Researcher: The target is a cupin type-2 domain-containing protein from unclassified Elusimicrobiota.

Target sequence: MKQSARFGSLAKTAFRTLGTLQVGVLVDGLKGRPISVLRIKMRPRAVHAPLWHARTSEFFTVLEGDQWAKIDGRRRHFKKGDFAFLPPGSVHGFRAGKRGVEVLAVFSPPLDLEHPDIVPQKP

Starting minibinder sequence: SSIEEIKEYLASLASESDSDEELKEEAYEALEWLAGNYGGSSVSYYDDDLTEEEVESLKQFFLEQLANR

Predicted starting complex, target first:
Amino acid sequence: MKQSARFGSLAKTAFRTLGTLQVGVLVDGLKGRPISVLRIKMRPRAVHAPLWHARTSEFFTVLEGDQWAKIDGRRRHFKKGDFAFLPPGSVHGFRAGKRGVEVLAVFSPPLDLEHPDIVPQKP
Amino acid sequence: SSIEEIKEYLASLASESDSDEELKEEAYEALEWLAGNYGGSSVSYYDDDLTEEEVESLKQFFLEQLANR
Repeated sequence: MKQSARFGSLAKTAFRTLGTLQVGVLVDGLKGRPISVLRIKMRPRAVHAPLWHARTSEFFTVLEGDQWAKIDGRRRHFKKGDFAFLPPGSVHGFRAGKRGVEVLAVFSPPLDLEHPDIVPQKP
Repeated sequence: SSIEEIKEYLASLASESDSDEELKEEAYEALEWLAGNYGGSSVSYYDDDLTEEEVESLKQFFLEQLANR
């Protein structure tokens, strides 16, 4: 079998810095996995510039803190327990609240952190 | 585009224990971002940015929430 069950603990997540984000990998896309699962943190009041994914769908839910988002021209506040699904082509940008934000994000197909499916949006 | 969601956020923020000055700073910064302003540059990706009139109205709403807590 090419795939096996994976398990672990959020308390043991190793984070790496990618631009304005700290990213912990819970499930990577290696060996043909159908999704990747990331834990993503933003520092207080940080802005994540708008972008979109050409092929990748994203689901995220807020684990801690809060953020404002602009998603396809709509502004929306996300707090703990709120979620969004972002199909390919959906333009999304965020501003973290005063205590920052942490989300659990799922990507399908997997987001390759070395060559991510990310297209910056220009005004 | 929901002004009610922004008012809920502002009311919740006004109920926090931080100082009035810290809460004002957060509220005003959030409103400026929602108006498309990012540190000295106006950035608009869609038509739904808050107008100057909406920002001022929401600032007054926030100040009223602070006064009533």

Modeller: All structures and binding changes here are computational predictions, not measurements.

Researcher: The first step makes D18E and E29D in the binder. Loop residue D18 forms a salt bridge with target K98, and E29, in helix 2, pairs with target R45 and R95. What is the expected binding outcome?

Modeller: Probably unchanged binding, so the starting design remains the parent sequence. The longer E18 reaches target R99 as well as K98, while the shorter D29 keeps only R95. The gain and loss may cancel.

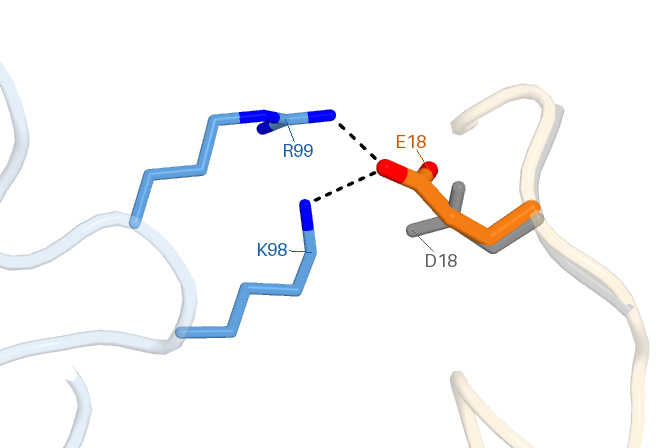
D18E beside target K98 and R99, with the old side chain gray, the new one orange and target residues blue. Dashes in these pictures mark polar contacts in a single prediction; the text counts only contacts that most of the models share.

Researcher: E26, in helix 2, bridges target R45 and R95 and rests against K98. Does E26D compromise recognition?

Modeller: Yes, predicted recognition suffers, and the substitution is dropped. D26 keeps target R45 and K98 but loses R95. Aspartate has the same charge with one less methylene, and in this setting seems too short to span both arginines.

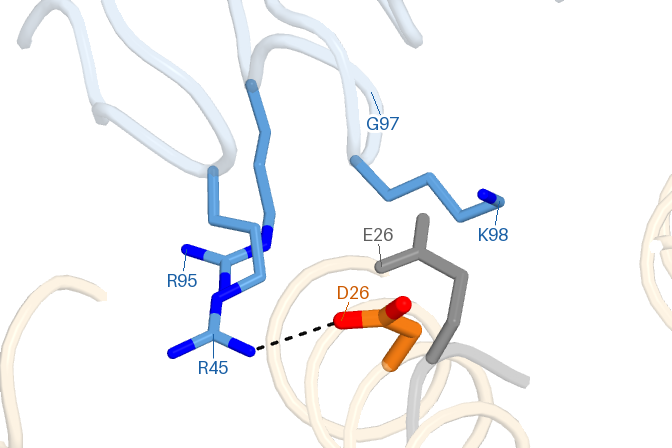
E26D with target R45, R95, G97 and K98.

Researcher: Loop residue L50 lies against target R75. True or false: L50A would outperform the parent sequence.

Modeller: False, it is predicted to underperform and is not kept. Alanine only grazes R75, and binder E16 loses its salt bridge to target R99. Leucine probably helps by covering the hydrocarbon stem of the arginine.

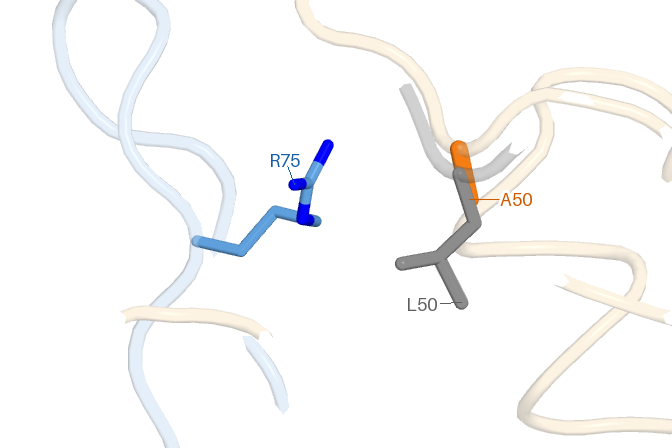
L50A next to target R75.

Researcher: Y45, in a binder loop, contacts target P50, Q121 and K122. Estimate whether Y45S improves, impairs or maintains binding.

Modeller: It likely impairs it severely, so the parent sequence stands. The variant cannot be placed reliably, leaving its contacts unknown. Aromatic rings stack well on proline, and this design may depend on that support.

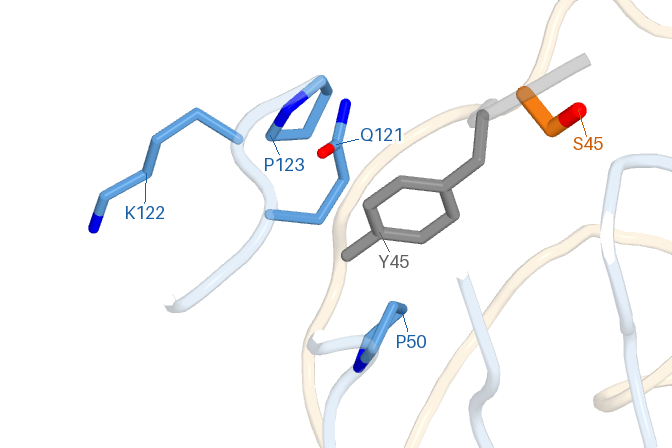
Y45S laid onto the earlier design's pose, with target P50, Q121, K122 and P123.

Researcher: Next come Y9I and E16F. Y9, in helix 1, touches target W68 and H77, and loop residue E16 pairs with target K98 and R99. Do they reduce affinity?

Modeller: Yes, predicted affinity falls sharply, and both are discarded. No dependable binding arrangement emerges. Losing a ring beside aromatic residues or an acid beside basic ones could each be responsible.

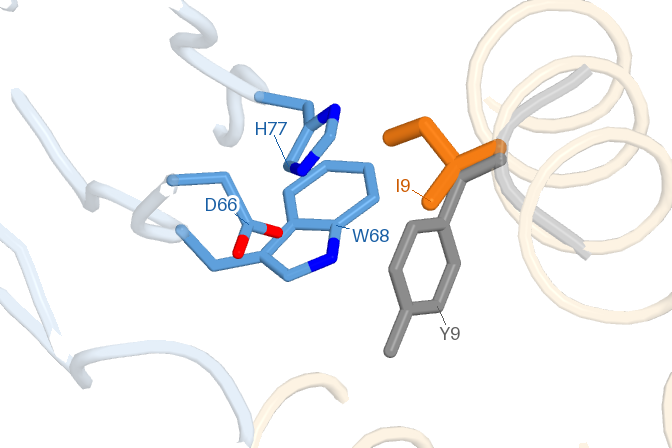
Y9I superimposed on the earlier design's pose, with target D66, W68 and H77.

Researcher: A30, in helix 2, only brushes target W68 and R95, while Y45 lies on target P50, Q121 and K122. What is the expected outcome of A30V with Y45Q?

Modeller: Probably improved binding, and this becomes the parent sequence. V30 fits against W68 and R95, while Q45 makes no lasting contact. Binder S1 now touches target W68 and hydrogen-bonds to R75, though E5 leaves target R76 and H77. Valine plausibly fills a gap, but the two substitutions cannot be credited separately. The tyrosine at 45 is evidently dispensable in this combination.

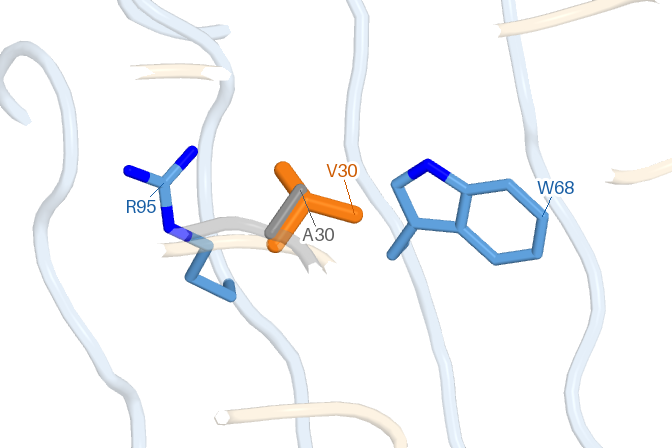
A30V with target W68 and R95.

Researcher: E25, in helix 2, pairs with target R45, and loop residue Y46 rests on target K70 and G73. Do E25D and Y46R compromise recognition?

Modeller: No, predicted recognition is about the same, and the parent sequence stays. Neither new residue holds a contact, while binder E5 engages target W68 and H77. Either the lost contacts matter little or the rearrangement compensates.

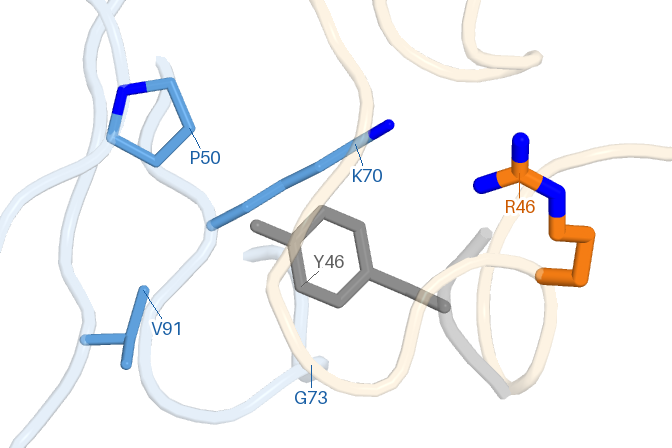
Y46R with target P50, K70, G73 and V91.

Researcher: S1, at the binder's N-terminus, and L34, in helix 2, both touch target W68 and R75, and S1 also hydrogen-bonds to R75. True or false: S1Y with L34F would outperform the parent sequence.

Modeller: False, it is predicted to do far worse and is set aside. Its position on the target is uncertain. Two bulky rings may overcrowd this shared patch, though either alone might be the problem.

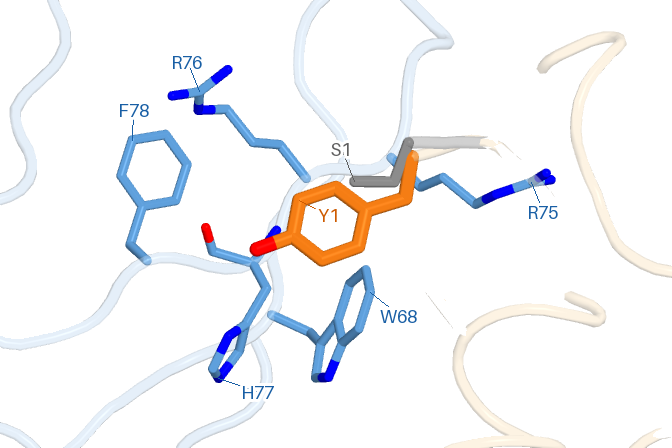
S1Y laid onto the earlier design's pose, with target W68, R75, R76, H77 and F78.

Researcher: W33, in helix 2, covers target strand residues W68, A69, K70, G93, F94 and R95, with a backbone hydrogen bond to K70. Estimate the effect of W33F.

Modeller: It likely improves binding, and is carried into the parent sequence. F33 covers the same residues plus target V47, without the hydrogen bond, and binder Y38 gains target A49 and P50. Target G93 has no side chain, so it probably offers a flat floor that the smaller ring fits more comfortably.

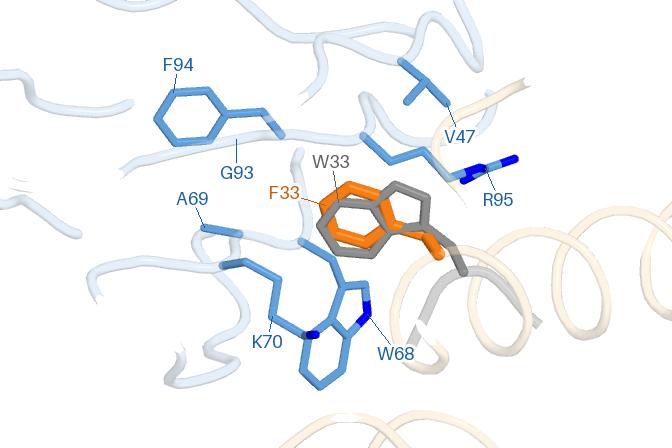
W33F among target V47, W68, A69, K70, G93, F94 and R95.

Researcher: E26 now pairs with target R95, and touches K98 and hydrogen-bonds to its backbone. Does E26D reduce affinity in this parent sequence?

Modeller: No, predicted affinity seems steady, and it is not adopted. D26 gives up K98 but touches target R45 and keeps the R95 salt bridge, adding a backbone hydrogen bond there. Retaining R95 may be why shortening costs less than it did earlier.

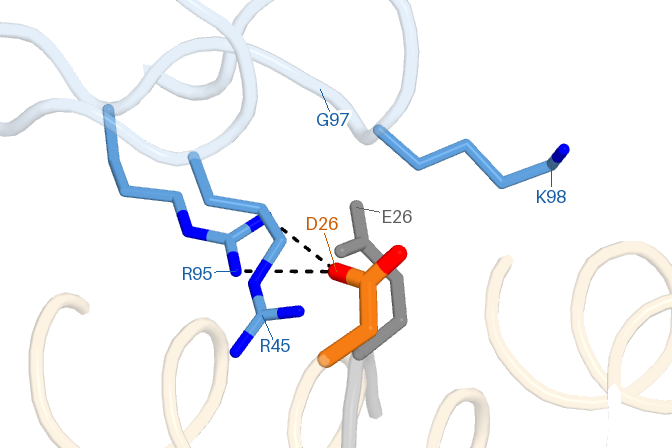
E26D near target R45, R95, G97 and K98.

Researcher: F33 spans the target patch around W68, G93 and R95. What is the expected outcome of F33I?

Modeller: Probably greatly diminished binding, so F33 stays. Isoleucine retains only R95, and binder E25 and E29 lose their salt bridges to target R45. Being hydrophobic appears insufficient: a short, branched side chain cannot cover the surface as a flat ring does.

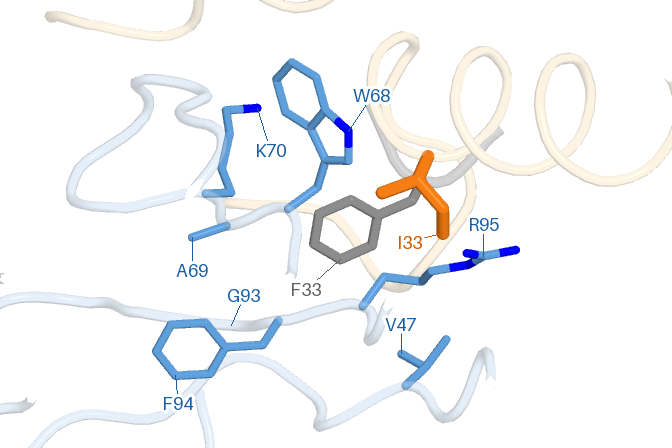
F33I with target V47, W68, A69, K70, G93, F94 and R95.

Researcher: This step combines F33W, L34K and D48E. F33 sits on that same patch, L34 touches target W68 and R75, and loop residue D48 contacts target R74 and hydrogen-bonds with R75. Is recognition compromised?

Modeller: Yes, severely in the prediction, and none is kept. W33 holds most of the patch, but K34 and E48 merely skim target K70, and binder S1 loses contacts with W68 and R75. Tryptophan already fared worse than phenylalanine, and a lysine near R75 may add charge repulsion, but their shares are unresolved.

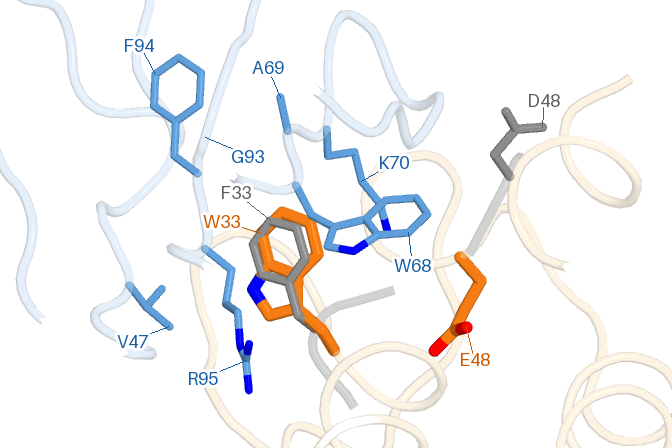
F33W and D48E, with target V47, W68, A69, K70, G93, F94 and R95.

Researcher: Now F33M, V43T and Y46F. F33 covers the strand patch, while in the loop V43 grazes target Q121, K122 and P123 and Y46 touches target G73. True or false: this would outperform the parent sequence.

Modeller: False, it is expected to fall far short and is dropped. M33 loses target V47 and G93, T43 has no stable contact, and F46 adds target K70. Replacing the rigid ring with flexible methionine is a plausible cause, though that change is not isolated.

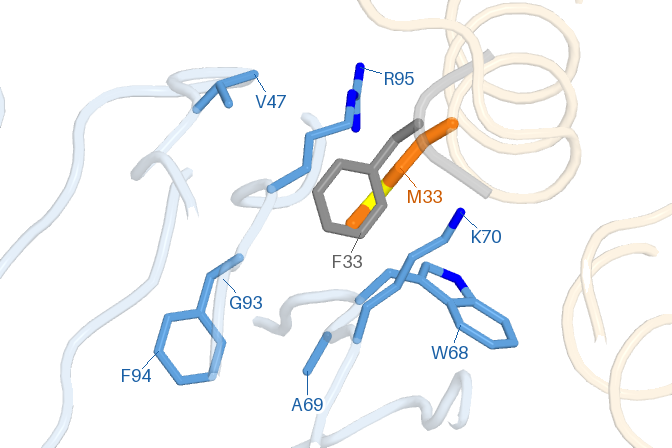
F33M with target V47, W68, A69, K70, G93, F94 and R95.

Researcher: S1 touches target W68 and hydrogen-bonds to R75, and loop residue S44 brushes target Q121. Estimate the effect of S1E with S44D.

Modeller: They likely impair binding, so both serines stay. E1 keeps the old contacts and adds target R76 and H77, while D44 just reaches target P123. These contacts do not explain the decline.

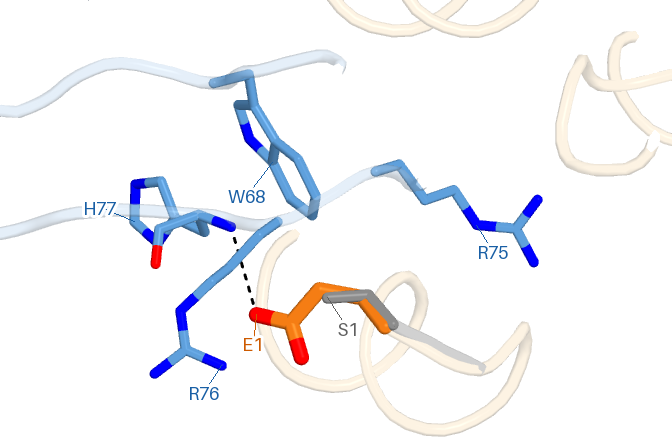
S1E with target W68, R75, R76 and H77.

Researcher: Y9 contacts target W68 and H77, L23 in helix 2 lightly touches target K98, and F33 occupies the strand patch. Do Y9F, L23F and F33M reduce affinity?

Modeller: Yes, predicted affinity drops steeply, leaving the parent sequence unchanged. There is no trustworthy placement to inspect. Methionine at 33 again accompanies a large loss, which casts suspicion on it without clearing the other substitutions.

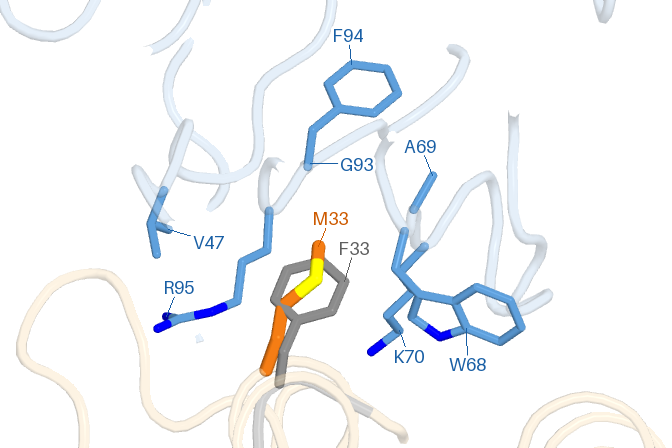
F33M overlaid on the earlier design's pose, with target V47, W68, A69, K70, G93, F94 and R95.

Researcher: E26 engages target R95 and K98, and D48 engages target R74 and R75. What is the expected outcome of E26W with D48W?

Modeller: Probably much weaker binding, and both are rejected. W26 leans on target R45 and K98 without the R95 salt bridge. W48 lies on target K70, D72 and G73, keeping a backbone hydrogen bond to R75. Added bulk apparently cannot replace acids facing such a positive surface.

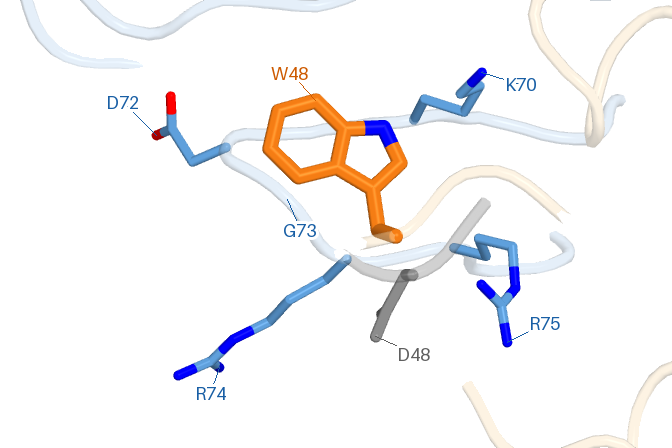
D48W with target K70, D72, G73, R74 and R75.

Researcher: Consider E26D, S41G and Q45S together. E26 contacts target R95 and K98, while loop residues S41 and Q45 have no persistent partners. Is recognition compromised?

Modeller: No, predicted recognition improves, and all are carried forward. D26 engages target R45 and R95, G41 skims target P123, and S45 stays free. Binder Y38 gains contact with target K70, and Y46 hydrogen-bonds to target Q121. E26D alone was neutral in this parent sequence, so the loop changes probably contribute, perhaps through glycine's flexibility. Serine at 45, so costly in the starting design, is tolerated here.

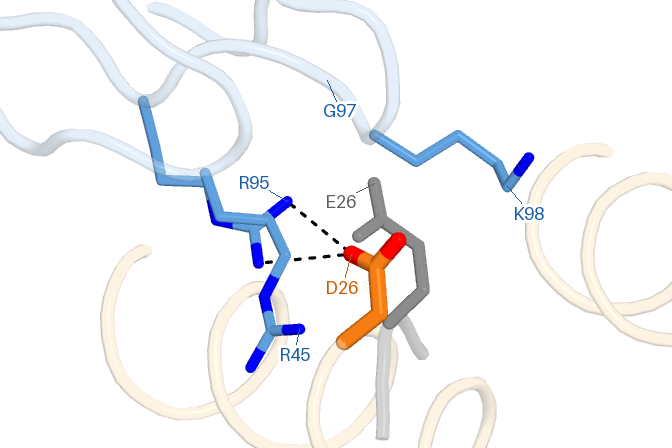
E26D alongside target R45, R95, G97 and K98.

Researcher: Which design is best overall?

Modeller: That last one, predicted to bind far better than the start, with a confidently modelled interface. It differs by E26D, A30V, W33F, S41G and Y45S.

Final sequence: SSIEEIKEYLASLASESDSDEELKEDAYEVLEFLAGNYGGGSVSSYDDDLTEEEVESLKQFFLEQLANR

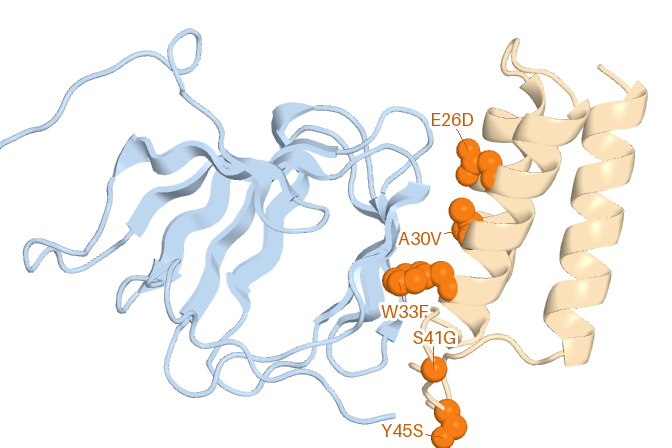
The final complex, target pale blue and binder pale orange, with side chains that differ from the start as orange spheres.

Researcher: What does this target want from a binder?

Modeller: The predictions favor a hydrophobic core flanked by acids. The clearest preference is phenylalanine at binder position 33, over the target strands around G93. Binder V30, L34, I6 and Y9 gather around target W68, while S1, D48 and L50 appear to support the contact with target R75, although their individual value is mostly untested.

Acids at binder 16 and 18 meet target K98, those at 25, 26 and 29 meet R45 and R95, and D49 meets K70. At 26, either acid seems acceptable provided it reaches R95. Small residues at 41 and 45 suit the final design, but position 45 depends on the surrounding sequence.

The predictions argue against isoleucine at 33 and alanine at 50, and mildly prefer keeping tryptophan out of 33. With less certainty, since these came in combinations, they also disfavor methionine at 33, lysine or a bulky ring at 34, and aromatics in place of the interface acids.